# Antibody variants against the helix and sheet edge of cystatin A

The surface of cystatin A covered by this antibody Fv comprised the glutamate-rich end of a helix, the loop following it, and the neighbouring edge of the β-sheet.

Target sequence: MIPGGLTDAKPATPEIQEMVNKFKTQLEEETNENYEEFEAVEYKTQVVAGINYYVKVRVGEDRYIHMKIFKPLPGQNQDLVLSGYQIDKSKNDELIGFQ

Starting antibody: VH: EVQLVESGGGLVQPGGSLRLSCAASGFLFDHAYMNWVRQAPGKGLEWVGEIRPKAYGYTTHYAESVKGRFTISRDDSKNSLYLQMNSLKTEDTAVYYCARIRRFIAAFRTSPPPKGPWGQGTTVTVSS VL: DIVMTQTPLSLSVTPGQPASISCKSSQSLLYYEGSSYLNWVLQKPGQSPQRLIYEASNRDSGVPDRFSGSGSGTDFTLKISRVEAEDVGVYYCMQTKGNITFGQGTKLEIK

In silico complex, binder last:
Amino acid sequence: MIPGGLTDAKPATPEIQEMVNKFKTQLEEETNENYEEFEAVEYKTQVVAGINYYVKVRVGEDRYIHMKIFKPLPGQNQDLVLSGYQIDKSKNDELIGFQ
Amino acid sequence: EVQLVESGGGLVQPGGSLRLSCAASGFLFDHAYMNWVRQAPGKGLEWVGEIRPKAYGYTTHYAESVKGRFTISRDDSKNSLYLQMNSLKTEDTAVYYCARIRRFIAAFRTSPPPKGPWGQGTTVTVSS
Amino acid sequence: DIVMTQTPLSLSVTPGQPASISCKSSQSLLYYEGSSYLNWVLQKPGQSPQRLIYEASNRDSGVPDRFSGSGSGTDFTLKISRVEAEDVGVYYCMQTKGNITFGQGTKLEIK
């Protein structure tokens, strides 16, 4: 069961690209790979005590990563949180909640 | 092969200075949070400080016990980490380790994060 | 700084018997959805430290399943179900939420 409802997928925006870029270096260290392509293609949101962003990021030909990023409510610590990620995704893999 | 090798330890008098080096290989050094950790004889591990990667502005943080006396730097083109130690005290006597210590944590991941490495350490002795 | 308090500081165990080490933090180490910024590190005699457990409860590769980590937030436990001779060394809890700090260490010896 996914807490709260996920929106329909929306095309990524420059703001979403900027958001995923903040975590690119950490993710590269984690996976031990330089991503010469790191393009957010679409995202979904989920309202919690803030907003979860589930972002599909293209890192190569039919190679995608799904990222979960938490944005806190205004007036709190405004630091984004990379909550999780899934590697080895394909173009048509749907953004779904992480278990 | 993932490896860290420290060098530059030795004997120094109180008030003196010493520069430690750490050579890295086998991982994305320029993406890594790099750390110095020390261990006094017969004692436990004590974190000395960190330096963040270029993407996070090479920001440094230090343990209170060394703040103002020690400076951590890195040269990503040489895959090298440095510790400049000034105004040394006898309580700075220790084995100094360089270490990659991961700060990233996730509620969910598909594989375990890479561990380490830690170097084998270099000994600094501060005595008159 | 987050203070890590480890008990006991020394543990002498008959081979084949269990061991348990407690670690308490002065502040919550909780990350969203239950993960914690807590690691267990072992330093065997004459060796550099090595991580055994990450995120409080996950064994690193090559770590025997007799090791288990548990706890969340401020209270953490490392258990060894049956101690073997190769398990001797000093065990540290280490937090990575703030400036890194270690517990005092627990020296495990065979009786």

All structures and effects described here were computed rather than measured, each effect resting on how a predicted interface was rated. Every round modified the template, meaning the best design up to that point. Residues are numbered sequentially along each chain, not by an antibody scheme.

## Round 1

The variant had isoleucine in place of heavy-chain Ser111, a CDR-H3 residue with no consistent target contact. With this replacement introduced, predicted affinity rose, and the variant became the template. The isoleucine lay against target Thr31, Tyr85 and Ile87, probably burying nonpolar surface between helix and sheet that the small, polar serine had left uncovered.

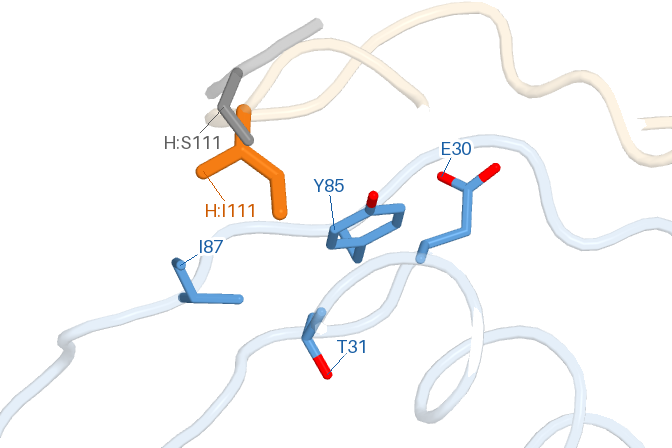
Isoleucine (orange) in place of heavy-chain Ser111 (gray), with target Glu30, Thr31, Tyr85 and Ile87 in blue. Only one of the repeated predictions is pictured each time, with dashes for its possible hydrogen bonds; the text follows the consensus of the predictions, so the two can differ.

## Round 2

Tyrosine went in place of heavy-chain Phe108 in CDR-H3, which touched target Phe98 and paired its backbone with target Ser83 and Tyr85. The replacement seemed to leave modelled affinity where it was, so the template stayed. Tyrosine kept the Tyr85 and Phe98 contacts, lost the Ser83 bond and reached target Gln99. Either aromatic ring apparently suited the site.

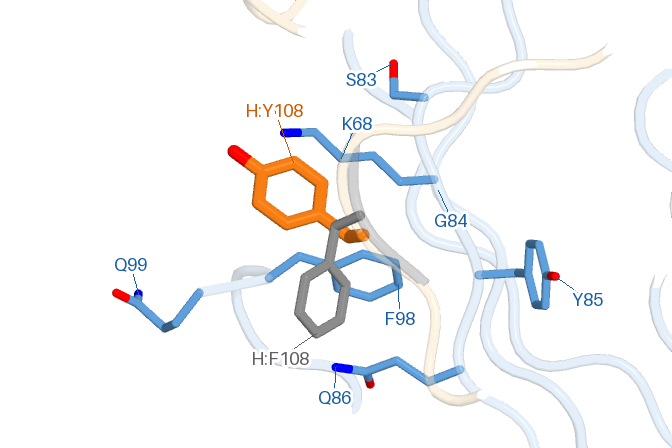
Tyrosine in place of heavy-chain Phe108, near target Ser83, Tyr85, Phe98 and Gln99.

## Round 3

Asparagine was put in place of heavy-chain Tyr56, a CDR-H2 residue hydrogen-bonded to Gln26 on the target helix. Predicted affinity afterwards stood level with that of the template, which was kept. The shorter asparagine made no lasting contact, suggesting that the hydrogen bond had contributed little.

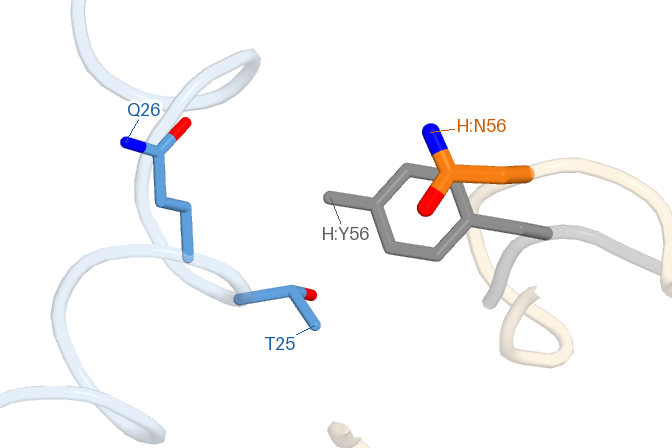
Asparagine in place of heavy-chain Tyr56, with target Thr25 and Gln26.

## Round 4

This round had histidine in place of heavy-chain Ala106, which grazed target Leu82, Ser83 and Gly84 from CDR-H3. With histidine introduced, computed affinity fell sharply, and the alanine stayed. No reliable bound arrangement emerged, so new contacts could not be read. A bulky ring may not have fitted so close to the target strand.

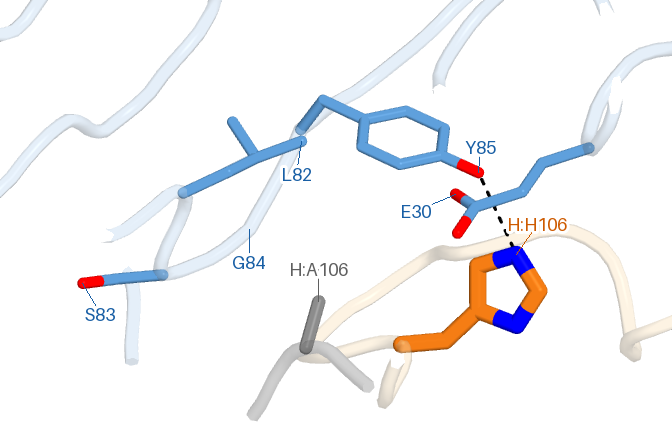
Histidine in place of heavy-chain Ala106, with target Leu82, Ser83, Gly84 and Tyr85.

## Round 5

Lysine in place of heavy-chain His31 came with valine in place of heavy-chain Ala107. The histidine, in CDR-H1, had rested on target Thr25, Glu28 and Glu29 and hydrogen-bonded to Glu28 and Asn34. The alanine had paired its backbone with target Ser83. The replacements appeared to leave predicted affinity higher, and both entered the template.

Lysine covered the same helix residues and formed a salt bridge with target Glu28, while valine kept the backbone bond. A positive charge suits an acidic helix, and β-branched valine favors an extended strand, so either could have been responsible.

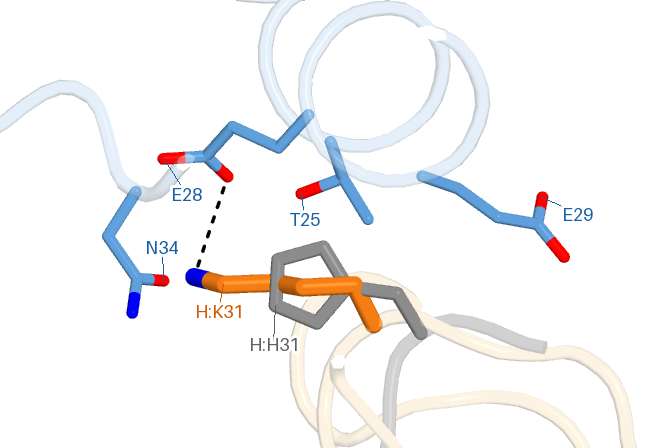
Lysine in place of heavy-chain His31, with target Thr25, Glu28, Glu29 and Asn34.

## Round 6

The variant carried leucine in place of heavy-chain Ala55, which touched target Thr25, and aspartate in place of light-chain Tyr32, which lay across target Phe70, Val81 and Ser83. Expected affinity stood far below that of the template, and neither was kept. Leucine still touched Thr25, but aspartate had no stable partner. Exchanging a CDR-L1 ring for a short, charged group beside a hydrophobic patch was the likelier cause, though it was not tested alone.

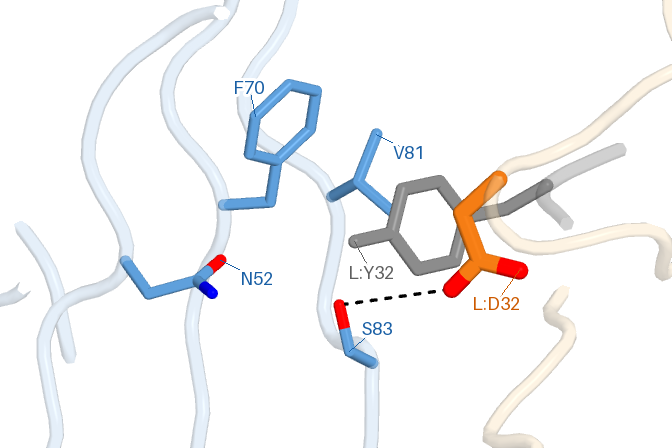
Aspartate in place of light-chain Tyr32, with target Asn52, Phe70, Val81 and Ser83.

## Round 7

Asparagine went in place of heavy-chain Lys31, the salt-bridge partner of target Glu28, and arginine in place of heavy-chain Ile105, which only brushed target Gln26 and Leu82. With both introduced, predicted affinity dropped steeply, and the template was unchanged. The complex could not be modelled with confidence. Loss of the salt bridge, or a long charged side chain near nonpolar Leu82, might have been to blame.

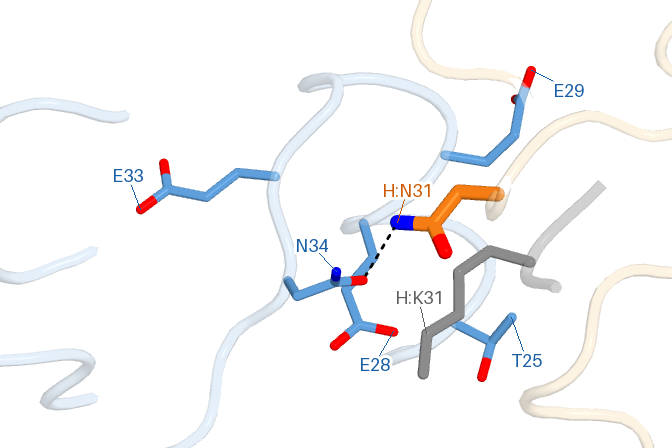
Asparagine in place of heavy-chain Lys31, with target Thr25, Glu28, Glu29 and Asn34.

## Round 8

Arginine was tried in place of heavy-chain Tyr56, which in this template leaned on target Thr25. It seemed to leave modelled affinity lower and was not retained. Arginine formed a salt bridge with target Glu29, but heavy-chain Lys31 left Thr25, and heavy-chain Thr110 lost its backbone bond to target Tyr85. Since asparagine had been tolerated here, the cost probably came from arginine shifting the fit rather than from removal of the ring.

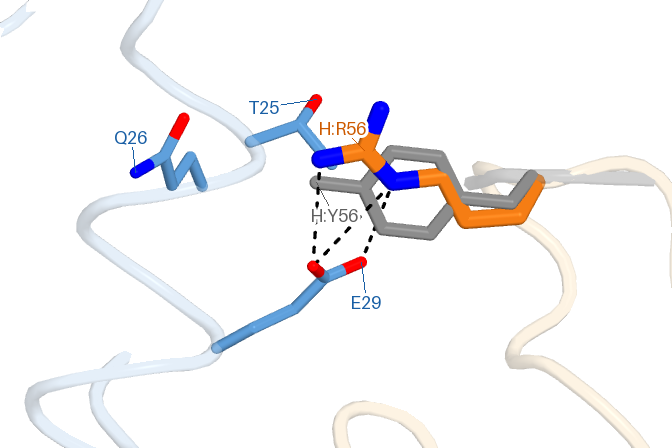
Arginine in place of heavy-chain Tyr56, with the earlier binder overlaid on the new pose beside target Thr25, Gln26 and Glu29.

## Round 9

The replacement was asparagine in place of heavy-chain Thr110, a CDR-H3 residue that touched target Gln86 and hydrogen-bonded to the backbone of target Tyr85 and Ile87. Predicted affinity stood above that of the template, and asparagine was carried forward. Its own contacts matched threonine's and did not explain the gain. Neighbours may have settled more closely, as heavy-chain Phe104 now met target Glu30 and Leu82, and heavy-chain Ile111 met Tyr85.

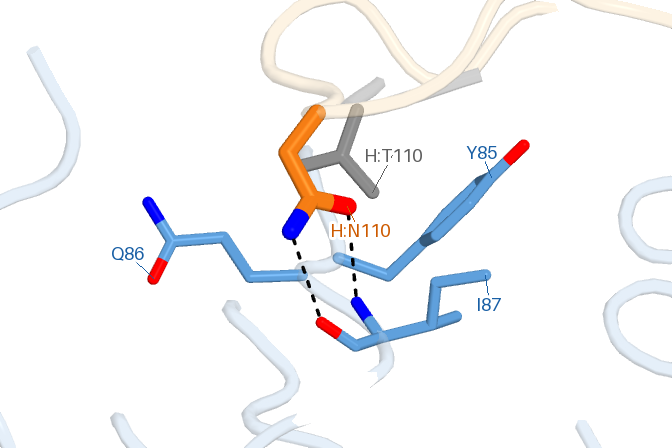
Asparagine in place of heavy-chain Thr110, with target Tyr85, Gln86 and Ile87.

## Round 10

Leucine went in place of heavy-chain Phe27, a CDR-H1 residue in marginal contact with target Asn32. With leucine introduced, computed affinity held steady, and the template kept its phenylalanine. Leucine touched Asn32 just as lightly, consistent with a position at the fringe of the interface.

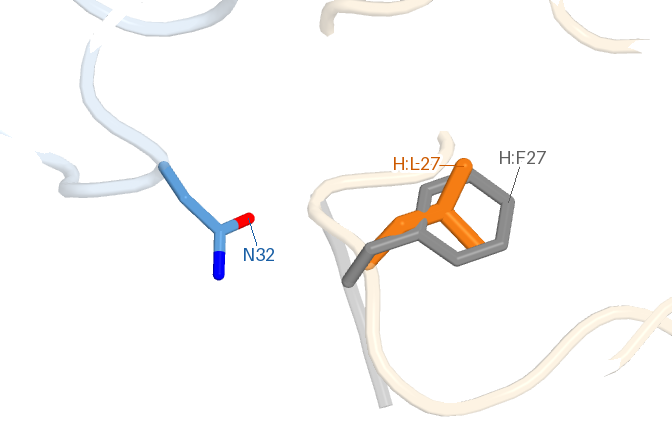
Leucine in place of heavy-chain Phe27, beside target Asn32.

## Round 11

Aspartate in place of heavy-chain Arg102 was combined with arginine in place of heavy-chain Ala106. The original arginine had formed a salt bridge with target Glu30, and the alanine had sat against target Tyr85. The pair appeared to leave predicted affinity much lower and was discarded. There was no dependable model of the bound state. Aspartate could have repelled Glu30, while arginine, like histidine earlier, may have been too large for the alanine's space.

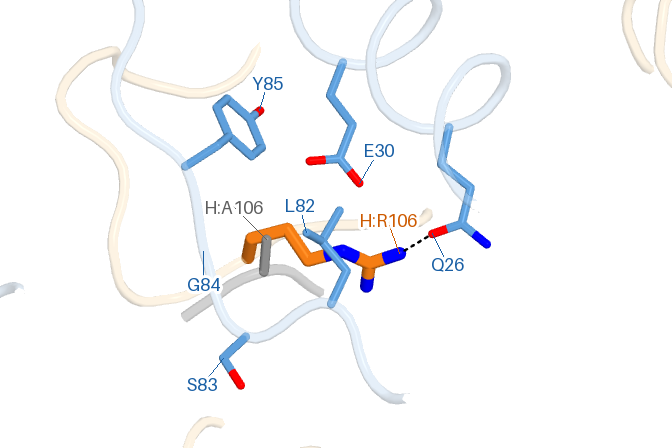
Arginine in place of heavy-chain Ala106, with target Gln26, Glu30, Leu82 and Tyr85.

## Round 12

This variant had isoleucine in place of heavy-chain Leu28, which ran along target Asn32, Glu33 and Asn34, and lysine in place of light-chain Tyr32, which covered target Phe70, Val81 and Ser83. Modelled affinity stood far below that of the template, which remained. Isoleucine reproduced the leucine's contacts, whereas lysine held only Val81. Together with round 6, this suggested that the patch preferred an aromatic ring to either charge, although both rounds included another replacement.

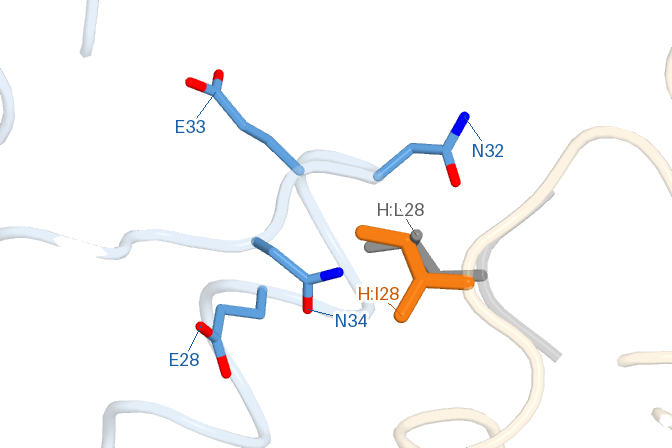
Isoleucine in place of heavy-chain Leu28, with target Glu28, Asn32, Glu33 and Asn34.

## Round 13

Methionine went in place of heavy-chain Ile105, which skimmed target Leu82, and threonine returned in place of heavy-chain Asn110, which lay along target Tyr85, Gln86 and Ile87. With these introduced, predicted affinity rose, and the variant became the template.

Threonine kept the same contacts, and the methionine backbone hydrogen-bonded to target Gln26. Heavy-chain Arg100 gained a salt bridge with target Glu29, while heavy-chain Phe104 traded target Glu30 and Leu82 for Thr25 and Glu29. The variant differed from the template entering round 9 only by methionine, which pointed to that residue. Its flexible, unbranched side chain perhaps let the loop sit better on the helix.

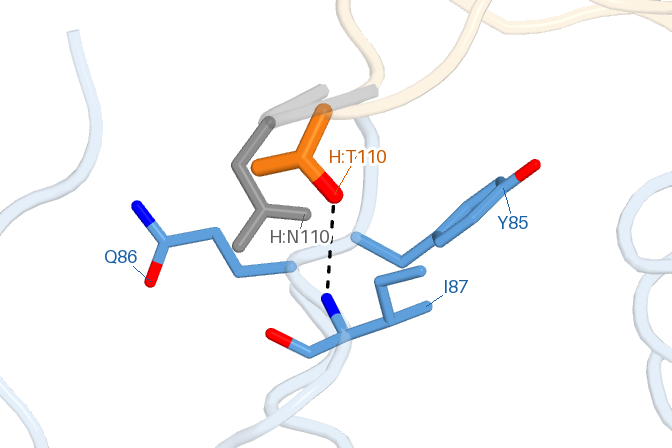
Threonine in place of heavy-chain Asn110, with target Tyr85, Gln86 and Ile87.

## Round 14

Asparagine in place of heavy-chain Arg100, the partner of target Glu29, accompanied lysine in place of heavy-chain Pro114, which rested on target Glu30. These seemed to leave expected affinity where it was, and neither was adopted. Asparagine scarcely reached Glu29, lysine found no regular partner, and heavy-chain Arg102 lost its salt bridge with Glu30. The contacts did not explain the unchanged result, though salt bridges often add little once the cost of shedding water is paid.

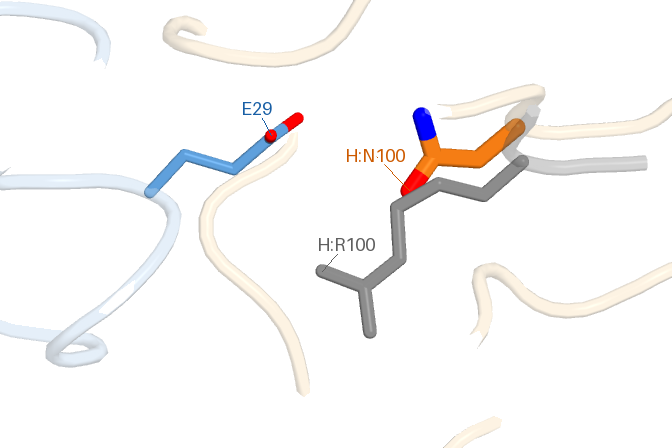
Asparagine in place of heavy-chain Arg100, beside target Glu29.

## Round 15

Glutamine was put in place of heavy-chain Pro53, a CDR-H2 residue without persistent target contact, and valine in place of heavy-chain Arg109, which lay on target Tyr85 and formed a salt bridge with target Glu30. Predicted affinity stood far beneath that of the template, so both were dropped. Glutamine touched target Thr25 and hydrogen-bonded to Glu29, while valine kept only Tyr85. Losing the charge pair, the proline's rigidity or both may have outweighed the new contacts.

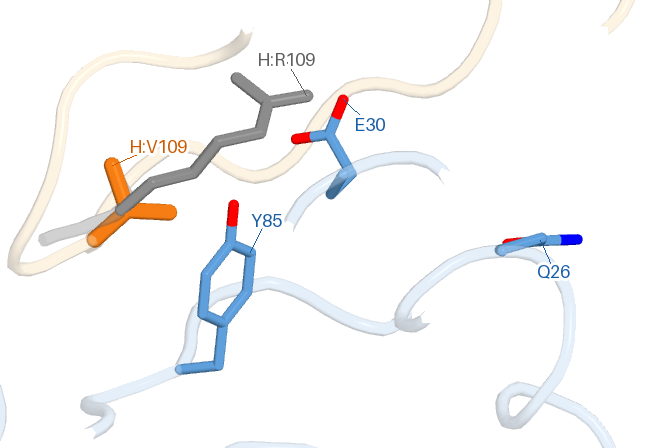
Valine in place of heavy-chain Arg109, with target Gln26, Glu30 and Tyr85.

## Round 16

The variant had isoleucine in place of heavy-chain Gly26, which just reached target Asn32, and valine in place of heavy-chain Phe108, which contacted target Lys68, Ser83, Gly84 and Phe98. With the pair introduced, computed affinity fell heavily, and the template stayed.

Isoleucine made no sustained contact. Valine preserved the backbone pairing and touched target Phe98 and Gln99, but no longer packed against Lys68, Ser83 or Gly84. It was probably too small to stand in for the ring, though losing a flexible glycine could also have strained CDR-H1.

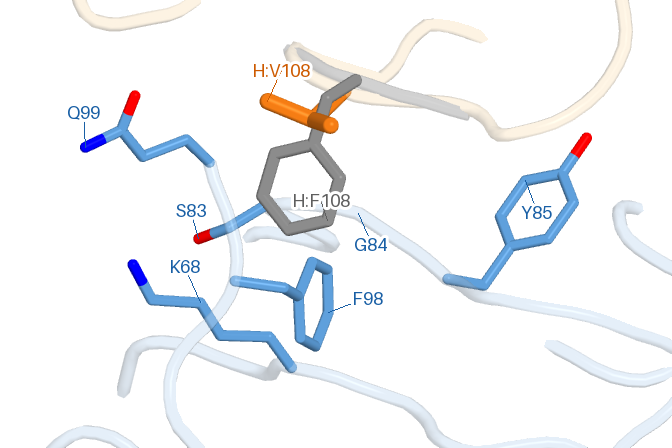
Valine in place of heavy-chain Phe108, with target Lys68, Ser83, Gly84, Phe98 and Gln99.

## Round 17

Isoleucine went in place of heavy-chain Phe108, on that same sheet patch, and lysine in place of heavy-chain Arg109, which spanned target Glu30 and Tyr85. The replacements appeared to leave predicted affinity lower and were not kept. Isoleucine gave up the same packing as valine had, and lysine touched Tyr85 without bridging to Glu30. Keeping hydrophobicity and charge was apparently not enough, so the flat ring, arginine's longer reach or both may have mattered.

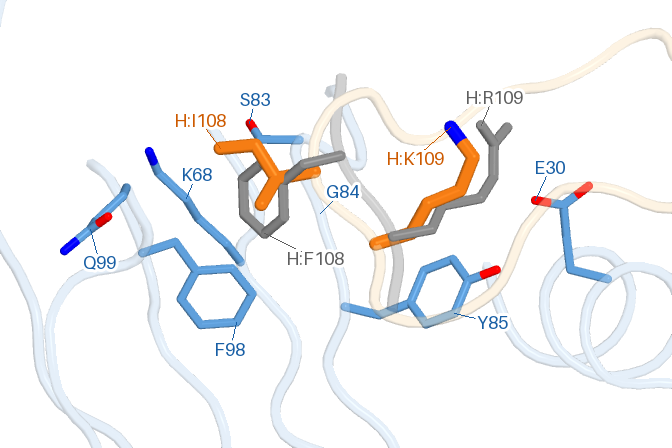
Isoleucine and lysine in place of heavy-chain Phe108 and Arg109, with target Glu30, Lys68, Tyr85 and Phe98.

## Round 18

Phenylalanine was tried in place of light-chain Tyr31, a CDR-L1 residue that touched target Val81 and hydrogen-bonded to the backbone of target Leu82. Modelled affinity stood below that of the template, which was retained. The ring still met Val81, but the hydrogen bond was gone, as were some heavy-chain contacts with the helix. Only a hydroxyl had been removed, so its bond likely helped hold the antibody in position.

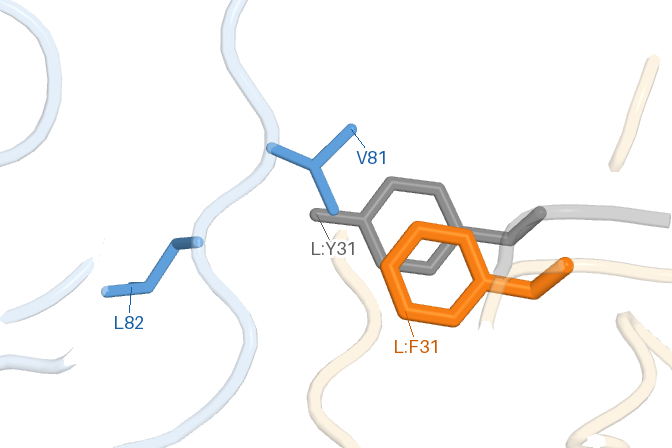
Phenylalanine in place of light-chain Tyr31, with target Val81 and Leu82.

## The resulting design

The best design was the round 13 variant, predicted to bind far better than the start. Its heavy chain had lysine in place of His31, methionine in place of Ile105, valine in place of Ala107 and isoleucine in place of Ser111.

Final sequence: VH: EVQLVESGGGLVQPGGSLRLSCAASGFLFDKAYMNWVRQAPGKGLEWVGEIRPKAYGYTTHYAESVKGRFTISRDDSKNSLYLQMNSLKTEDTAVYYCARIRRFMAVFRTIPPPKGPWGQGTTVTVSS VL: DIVMTQTPLSLSVTPGQPASISCKSSQSLLYYEGSSYLNWVLQKPGQSPQRLIYEASNRDSGVPDRFSGSGSGTDFTLKISRVEAEDVGVYYCMQTKGNITFGQGTKLEIK

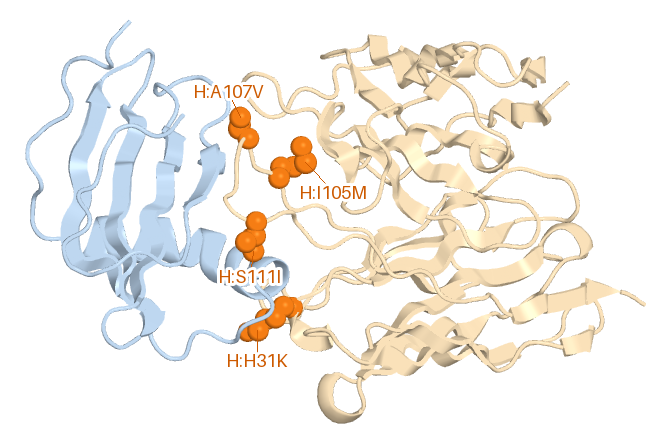
The whole final complex, with the target pale blue, the binder pale orange and side chains that differ from the start as orange spheres.

## What the predictions favored

The predictions favored a CDR-H3 whose backbone paired with the target strand at Ser83 and Tyr85. On the heavy chain, they preferred an aromatic ring at 108, arginine at 109 facing target Glu30, and hydrophobic isoleucine at 111 between helix and sheet. Methionine at 105 was also favored, as were lysine at 31 and valine at 107 taken together. On the light chain, tyrosine suited position 31 for its hydroxyl, and probably position 32 for its ring against target Phe70 and Val81.

They disfavored bulk at heavy-chain 106 and, on evidence from paired replacements only, branched aliphatic residues at heavy-chain 108, aspartate at heavy-chain 102 and either charge at light-chain 32. Salt bridges to the acidic helix were an unreliable guide, since arginine at heavy-chain 56 added one yet lowered predicted affinity, while those from heavy-chain 100 and 102 were lost in one variant at no evident cost.